# Binder design against the acetyl-CoA carboxylase alpha subunit

Target, the acetyl-CoA carboxylase alpha subunit or one domain of it: MAQFEPGHLHIQRAALQPNDFSYDINLHYEVLHDASRGKYVHFNVEGHINDKPFKDEFDLDKNEWYNFASSADHIARRNGLPTTSVLSLSMHSHYDACFEDIRDRIGAQSGDAVSAEHLDPHG

Starting binder, a 67-residue minibinder: SDDEEALIYEMGKPVIPLVRRAKGEKRIIRARVLLEIAANKFVSKGYNEEKIQKAIDEFIEKYIKKD

Predicted starting complex, target first:
Amino acid sequence: MAQFEPGHLHIQRAALQPNDFSYDINLHYEVLHDASRGKYVHFNVEGHINDKPFKDEFDLDKNEWYNFASSADHIARRNGLPTTSVLSLSMHSHYDACFEDIRDRIGAQSGDAVSAEHLDPHG
Amino acid sequence: SDDEEALIYEMGKPVIPLVRRAKGEKRIIRARVLLEIAANKFVSKGYNEEKIQKAIDEFIEKYIKKD
Repeated sequence: MAQFEPGHLHIQRAALQPNDFSYDINLHYEVLHDASRGKYVHFNVEGHINDKPFKDEFDLDKNEWYNFASSADHIARRNGLPTTSVLSLSMHSHYDACFEDIRDRIGAQSGDAVSAEHLDPHG
Repeated sequence: SDDEEALIYEMGKPVIPLVRRAKGEKRIIRARVLLEIAANKFVSKGYNEEKIQKAIDEFIEKYIKKD
């Protein structure tokens, strides 16, 4: 089960049997800018896998995230799944919202720098 | 099943290069996080959640822990 709010995706699964796999994962993300590498997505992840706690931070640059997100859309589309976020099914809105939020943050912050950089051959 | 397993295999291929900078348990956690993000998109569109989670577990064992 997943719960979404802007900047935060909470993913959890309870173990149904004694040797079943369980997790509770909190993903916090933000889009940042670095002069040397440009836009990137910074992830803070914390929670438990089974009963073992974890806490980690890592980055995906803009192109790494875009390739990952477009791969997920392509794979869904190739297997006959809708790629649009306009579906009103409750579970769909949570996960698509995370992809949409990150994409919008890259575009919104890139609207300042990316519109200049992406339009730099022209503007 | 084969459908869910094939989906996760296809999604896992682009995940491998994104997490190979990490070592050990960090690499496993990062791969799980990325696969869970993508997999929840698939479950929300009709794939079976239990089969997807089993496929993620198997992908991690086979391709992430192996390196």

The target's site spans strands bearing Ile25, Leu27, Val45 and Phe58, a helix bearing Phe68, Ala72 and Ile75, and another bearing Tyr95 and Phe99. Charged side chains lie among and around these greasy surfaces. The binder has three helices, and its second runs across the site.

All structures and changes in binding described here come from computation, not measurement. Each design makes replacements in the incumbent, the best binder so far, and is compared with it.

## 1. Positions 37 and 53

Would you keep or drop a design changing isoleucine 37 to methionine and glutamine 53 to serine?

Result: Keep it; predicted binding improves, making it the incumbent. Met37 retains isoleucine's contacts with the target's Leu27 and Phe99 and also reaches Trp65. Ser53 gives up a hydrogen bond to the target's Tyr23. The longer, flexible methionine may fill its hydrophobic pocket better, though the replacements are not tested separately.

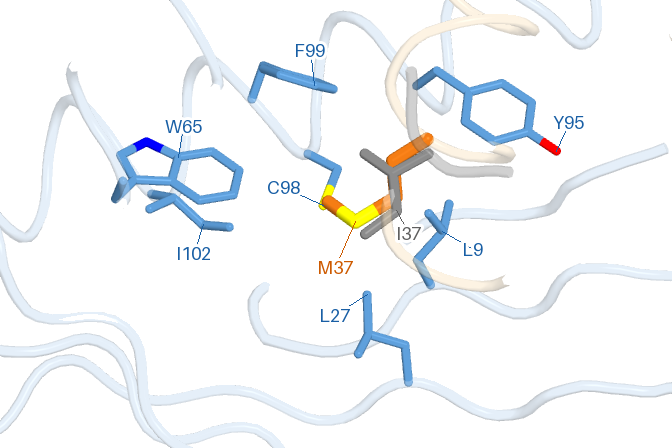
Isoleucine 37 (old, gray) to methionine (new, orange), with the target's Leu27, Trp65 and Phe99 in blue. These views use one predicted model apiece and draw its polar contacts as dashes; the text goes by what most predictions agree on, which may be fewer bonds.

## 2. Positions 18 and 41

Would changing leucine 18 to lysine and lysine 41 to arginine make a stronger or weaker binder?

Result: Much weaker, by prediction. Leu18 lies against the target's Leu60, Glu64 and Phe68; lysine keeps only Phe68 and hydrogen-bonds to Asn67. Arg41 adds a salt bridge to the target's Asp73 but leaves Tyr95. Putting charge on the greasy patch at position 18 is a plausible cost.

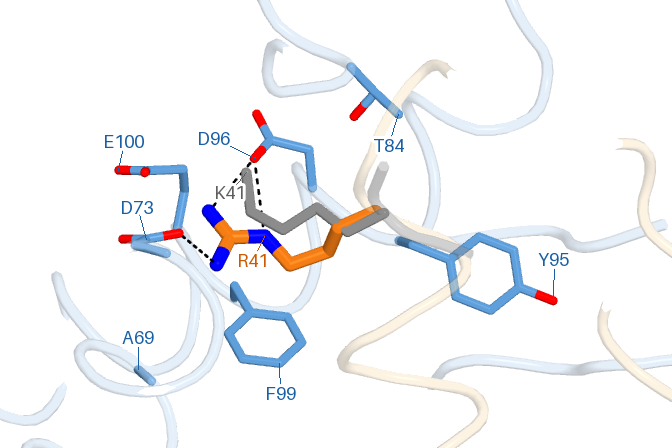
Lysine 41 to arginine, with the target's Asp73, Tyr95, Asp96 and Phe99.

## 3. Positions 10 and 40

How does changing glutamate 10 to leucine and asparagine 40 to glutamate affect recognition of the target?

Result: Predicted recognition looks essentially the same, so the incumbent stays. Leu10 still touches the target's Ile75 but loses glutamate's salt bridge to Arg78 and hydrogen bond to Asn79. Glu40 only grazes the target's Tyr95, where asparagine rested. These contacts appear dispensable.

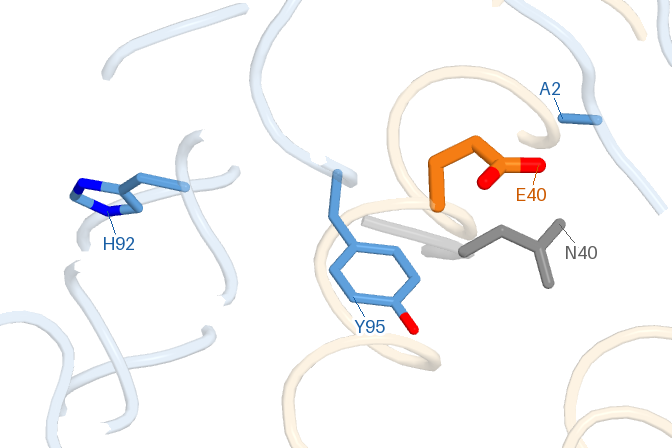
Asparagine 40 to glutamate, with the target's Ala2, His92 and Tyr95.

## 4. Positions 40 and 57

True or false: changing asparagine 40 to glycine and aspartate 57 to tryptophan loosens binding.

Result: False; predicted binding is tighter, and this becomes the incumbent. Trp57 gives up aspartate's salt bridge to the target's Arg13 and covers Ile49 as well as Phe21, while the binder's Glu50 takes over Arg13. Gly40 hardly meets the target's Tyr95. The large ring may help by burying greasy surface, but its share is not isolated.

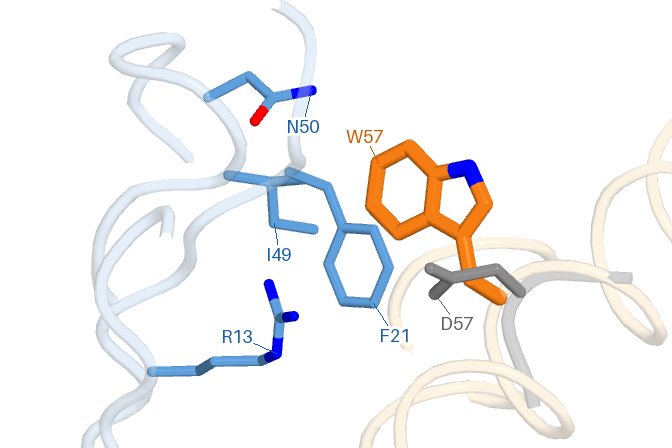
Aspartate 57 to tryptophan, with the target's Arg13, Phe21 and Ile49.

## 5. Positions 33 and 34

Would changing valine 33 to isoleucine and leucine 34 to glutamate give better or worse binding?

Result: Far worse in the prediction, which finds no reliable bound arrangement. In the incumbent, Val33 sits against the target's Leu27 and Val45, and Leu34 against Phe68. Burying a carboxylate beside that ring is probably costly, and isoleucine may add crowding.

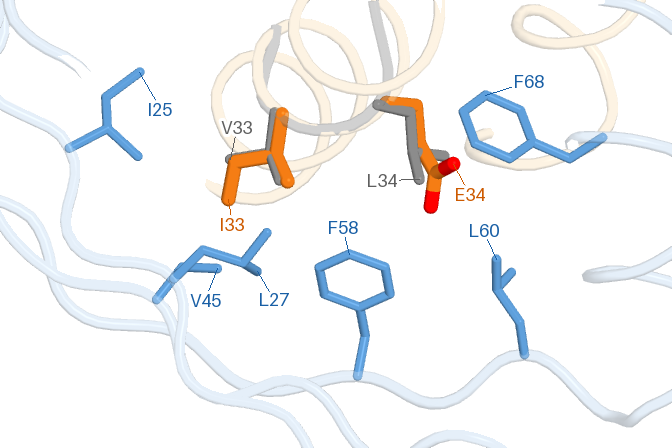
Valine 33 to isoleucine and leucine 34 to glutamate, overlaid on the earlier design's pose, with the target's Leu27, Val45 and Phe68.

## 6. Positions 30, 34 and 54

Would you keep or drop a design changing arginine 30 to asparagine, leucine 34 to valine and lysine 54 to glutamine?

Result: Drop it; predicted binding suffers badly, and its placement on the target is uncertain. The incumbent's Arg30 pairs with the target's Asp56, hydrogen-bonds to the Glu57 backbone and lies along Phe58. Leu34 touches the target's Phe68, and Lys54 its Phe21. Asparagine and valine may simply be too short to maintain their contacts.

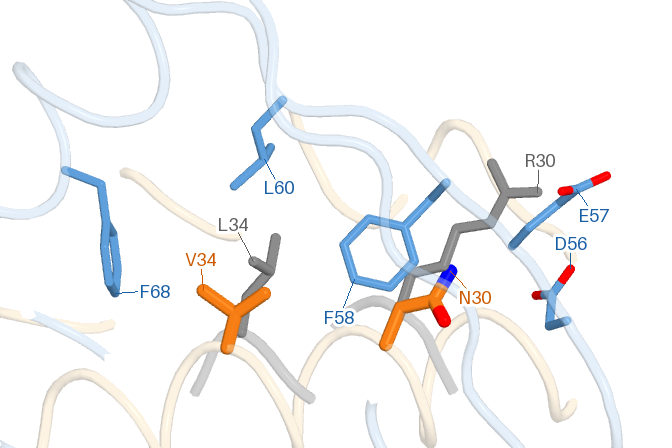
Arginine 30 to asparagine and leucine 34 to valine, with the target's Asp56, Glu57, Phe58 and Phe68.

## 7. Positions 26 and 32

Would changing lysine 26 to arginine and arginine 32 to tyrosine make a stronger or weaker binder?

Result: Neither; predicted strength is comparable, and the incumbent stands. Arg26 turns a simple contact with the target's Asp56 into a salt bridge. Tyr32 keeps the target's Ile25 and Ile49 and adds Tyr23. Extra contacts need not bring a net gain.

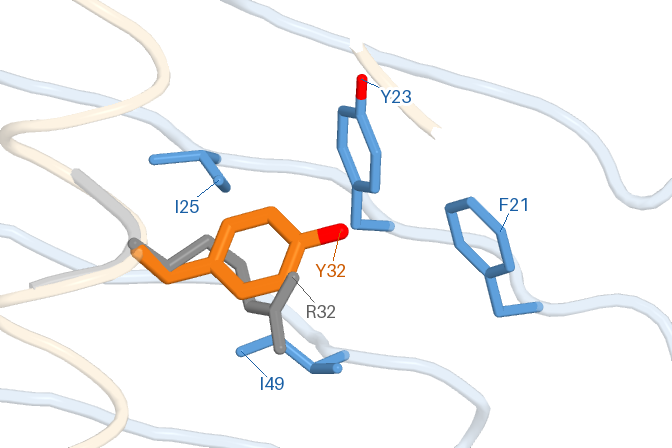
Arginine 32 to tyrosine, with the target's Tyr23, Ile25 and Ile49.

## 8. Positions 25, 47 and 50

What happens to recognition on changing glutamate 25 to leucine, tyrosine 47 to phenylalanine and glutamate 50 to arginine?

Result: Predicted recognition is essentially unchanged, as is the incumbent. Leu25 trades a salt bridge to the target's Lys52 for contact with Phe21 and Phe54. Phe47, lacking a hydroxyl, trades hydrogen bonds to the target's Asn79 and Gly80 backbone for contact with Leu81. Arg50 loses the pairing with the target's Arg13. Greasy gains may offset polar losses.

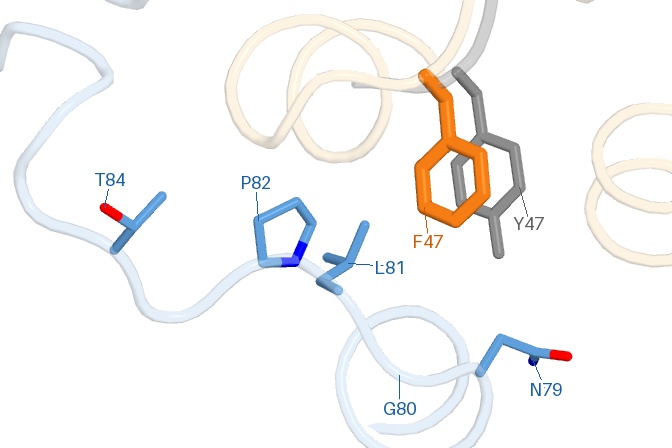
Tyrosine 47 to phenylalanine, with the target's Asn79, Gly80 and Leu81.

## 9. Positions 14, 45 and 54

True or false: changing proline 14 to valine, lysine 45 to arginine and lysine 54 to arginine loosens binding.

Result: False; it is predicted to bind more tightly and becomes the incumbent. Arg45 stays on the target's Ala76 and adds a salt bridge to Asp73; Arg54 stays on Phe21 and adds one to Asp20. Each also approaches a like charge, the target's Arg77 and Arg13 respectively. Val14 touches the target's Ser71 as proline did, but may steady the binder's helix. Any of these could contribute.

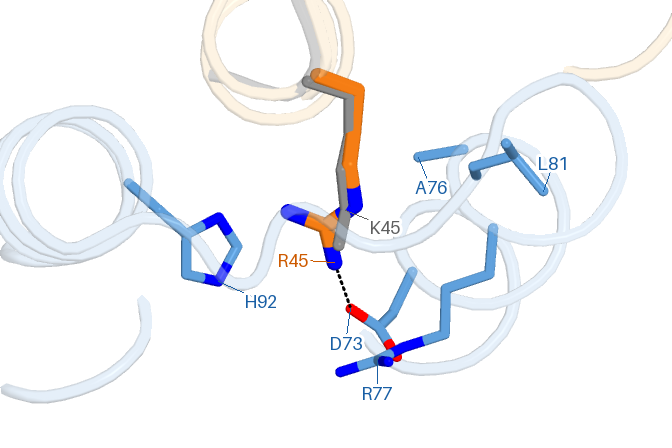
Lysine 45 to arginine, with the target's Asp73, Ala76 and Arg77.

## 10. Positions 18, 56 and 57

Would changing leucine 18 to glutamate, isoleucine 56 to valine and tryptophan 57 to aspartate give better or worse binding?

Result: Worse than the incumbent, by prediction. Glu18 loses the target's Phe68 and brings negative charge near Glu64. Asp57 loses the target's Ile49, and position 56 has no lasting target contact either way. As in design 2, a charge at position 18 seems a poor substitute for leucine.

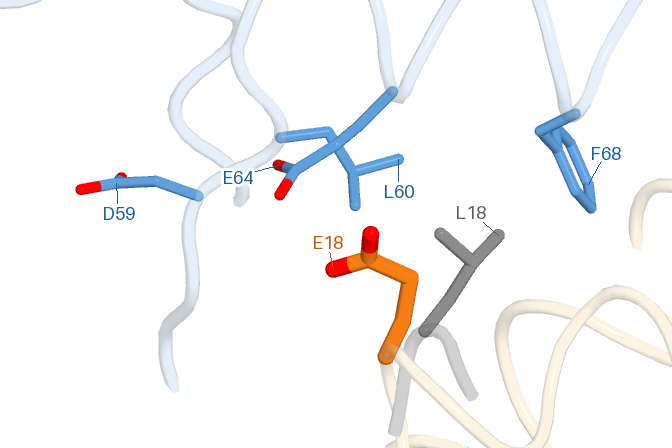
Leucine 18 to glutamate, with the target's Leu60, Glu64 and Phe68.

## 11. Positions 18, 41 and 57

Would you keep or drop a design changing leucine 18 to glutamate, lysine 41 to tyrosine and tryptophan 57 to aspartate?

Result: Drop it; predicted binding suffers greatly. Glu18 again leaves the target's Phe68, and Asp57 its Ile49. Tyr41 keeps lysine's contacts with the target's Ala72, Asp73 and Phe99 and hydrogen-bonds to Asp73, but forfeits the Asp96 salt bridge. A neutral ring probably serves these acids less well.

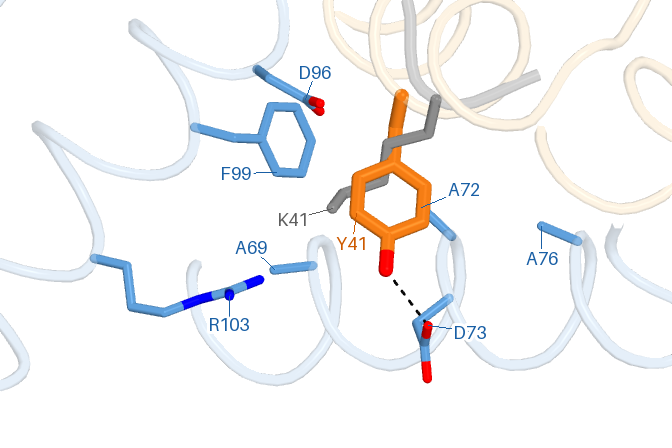
Lysine 41 to tyrosine, with the target's Ala72, Asp73, Asp96 and Phe99.

## 12. Positions 45, 47 and 57

Would changing arginine 45 to lysine, tyrosine 47 to phenylalanine and tryptophan 57 to aspartate make a stronger or weaker binder?

Result: Neither; the prediction is comparable, and the incumbent stays. Lys45 loses the salt bridge to the target's Asp73, Phe47 touches its Asn79 and Gly80 without hydrogen bonding, and Asp57 keeps only its Phe21. The contacts do not explain why these losses are tolerated, but neither Arg45 nor Trp57 looks indispensable.

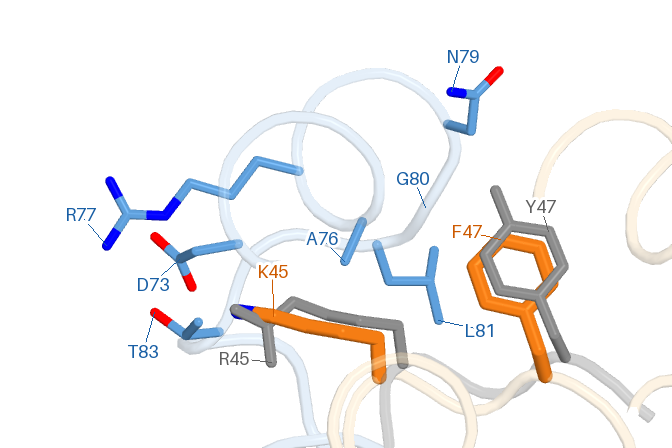
Arginine 45 to lysine and tyrosine 47 to phenylalanine, with the target's Asp73, Ala76, Asn79 and Gly80.

## 13. Positions 41 and 57

How is recognition affected by changing lysine 41 to tyrosine and tryptophan 57 to aspartate?

Result: Predicted recognition suffers. Tyr41 again loses the target's Asp96, and Asp57 its Ile49. Since design 12 tolerates Asp57, tyrosine is the likelier cause. Design 11 differs only by Glu18 and fares worse still, which supports keeping Leu18.

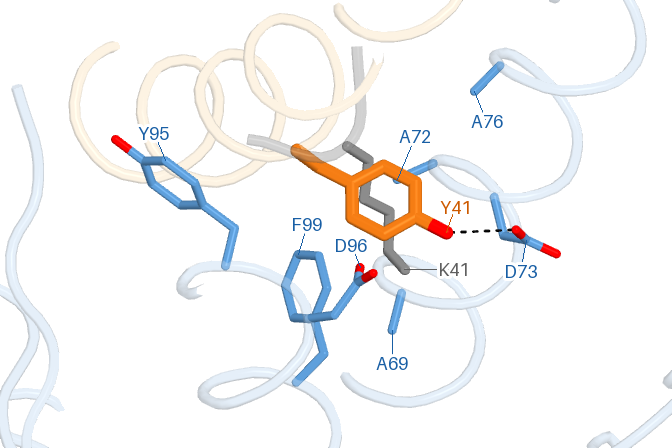
Lysine 41 to tyrosine, with the target's Asp73, Tyr95, Asp96 and Phe99.

## 14. Positions 18 and 41

True or false: changing leucine 18 to glutamate and lysine 41 to tyrosine loosens binding.

Result: True; it is predicted to bind less tightly. Glu18 retains only the target's Leu60 and sits near Glu64's like charge. Tyr41 reaches the target's Ala76 but lacks the Asp96 salt bridge. The decline is smaller than in design 11, suggesting that Trp57 helps when other contacts are weakened.

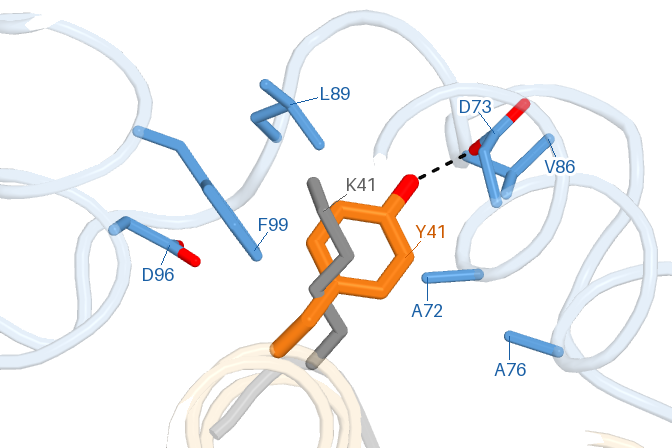
Lysine 41 to tyrosine, with the target's Ala72, Asp73, Ala76 and Asp96.

## 15. Positions 36, 45 and 50

Would changing glutamate 36 to aspartate, arginine 45 to glutamate and glutamate 50 to valine give better or worse binding?

Result: Predicted binding is worse than the incumbent's. The shorter Asp36 loses the target's Ile11 and a hydrogen bond to Tyr23. Glu45 and Val50 lose salt bridges to the target's Asp73 and Arg13. Designs 12 and 8 each tolerate losing one of those bridges, so the cause may be the combination, the new acid at 45 or the shortening at 36.

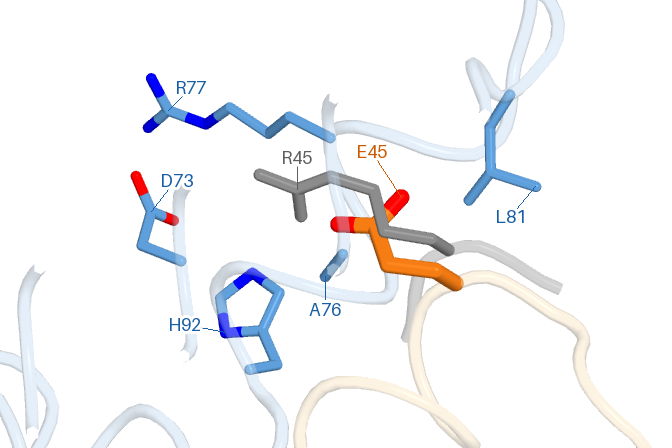
Arginine 45 to glutamate, with the target's Asp73, Ala76 and Leu81.

## 16. Positions 11 and 30

Would you keep or drop a design changing methionine 11 to lysine and arginine 30 to methionine?

Result: Drop it; predicted binding falls sharply. Met11 nestles among the target's Phe68, Ser71, Ala72 and Ile75. Lysine hydrogen-bonds to Ser71 and the Phe68 backbone, but loses Ala72 and brings charge into a largely greasy spot. Met30 keeps the target's Phe58 while losing arginine's bonds to Asp56 and Glu57. Either mismatch could be costly.

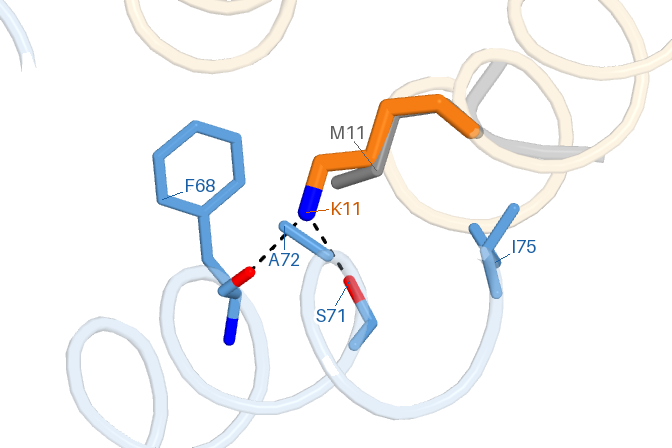
Methionine 11 to lysine, with the target's Phe68, Ser71, Ala72 and Ile75.

## 17. Positions 34 and 42

Would changing leucine 34 to valine and phenylalanine 42 to tyrosine make a stronger or weaker binder?

Result: Far weaker, as modelled. Val34 keeps the target's Phe58 but no longer reaches Phe68, and the binder's Leu18 also loses Phe68. Tyr42 stays on the target's Ala76 but trades Ile75 for Ala72. Design 6 also carries Val34, hinting that leucine's reach matters, though the added hydroxyl may contribute.

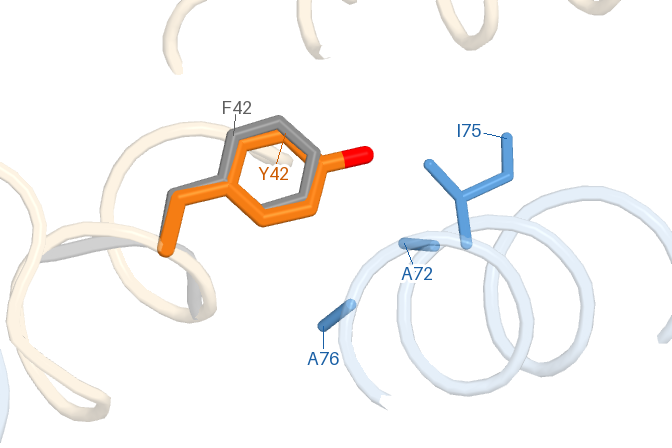
Phenylalanine 42 to tyrosine, with the target's Ala72, Ile75 and Ala76.

## The best design

Design 9 is the best overall, with a confidently modelled interface and far better predicted binding than the start. It carries Met37 and Ser53 from design 1, Gly40 and Trp57 from design 4, and its own Val14, Arg45 and Arg54.

Final binder: SDDEEALIYEMGKVVIPLVRRAKGEKRIIRARVLLEMAAGKFVSRGYNEEKISRAIWEFIEKYIKKD

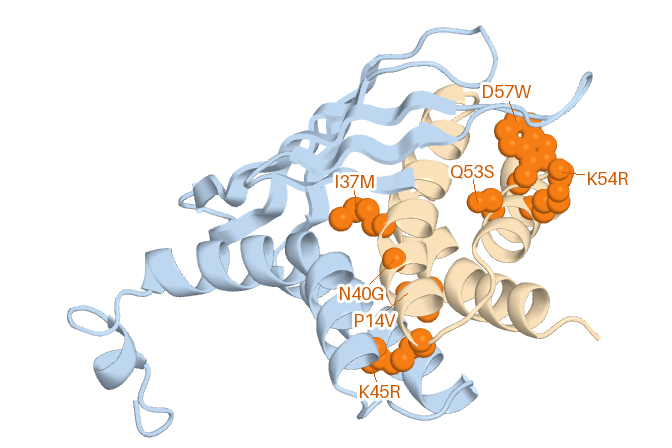
The whole final complex, target pale blue and binder pale orange, with side chains that differ from the start as orange spheres.

## What this target wants

Replacements always come in groups, so preferences at single positions are inferences. The predictions favor a hydrophobic center around the target's Phe68, supplied by the binder's Met11, Leu18, Leu34 and Met37. Beside it, the binder's Val33 meets the target's Leu27 and Val45, and its Phe42 covers Ile75 and Ala76.

They also favor long, positive side chains that combine packing with charge pairing: the binder's Arg30 at the target's Phe58 and Asp56, and its Lys41 at Phe99 and Asp96. Trp57 on the target's Phe21 and Ile49 may add support, while binder positions 10, 25, 26, 32, 40 and 47 look tolerant of change.

The predictions argue against charge at binder positions 11, 18 and 34, a shorter side chain at 34, losing arginine at 30, and tyrosine at 41. Added polar bonds do not appear to compensate for disturbing the hydrophobic center.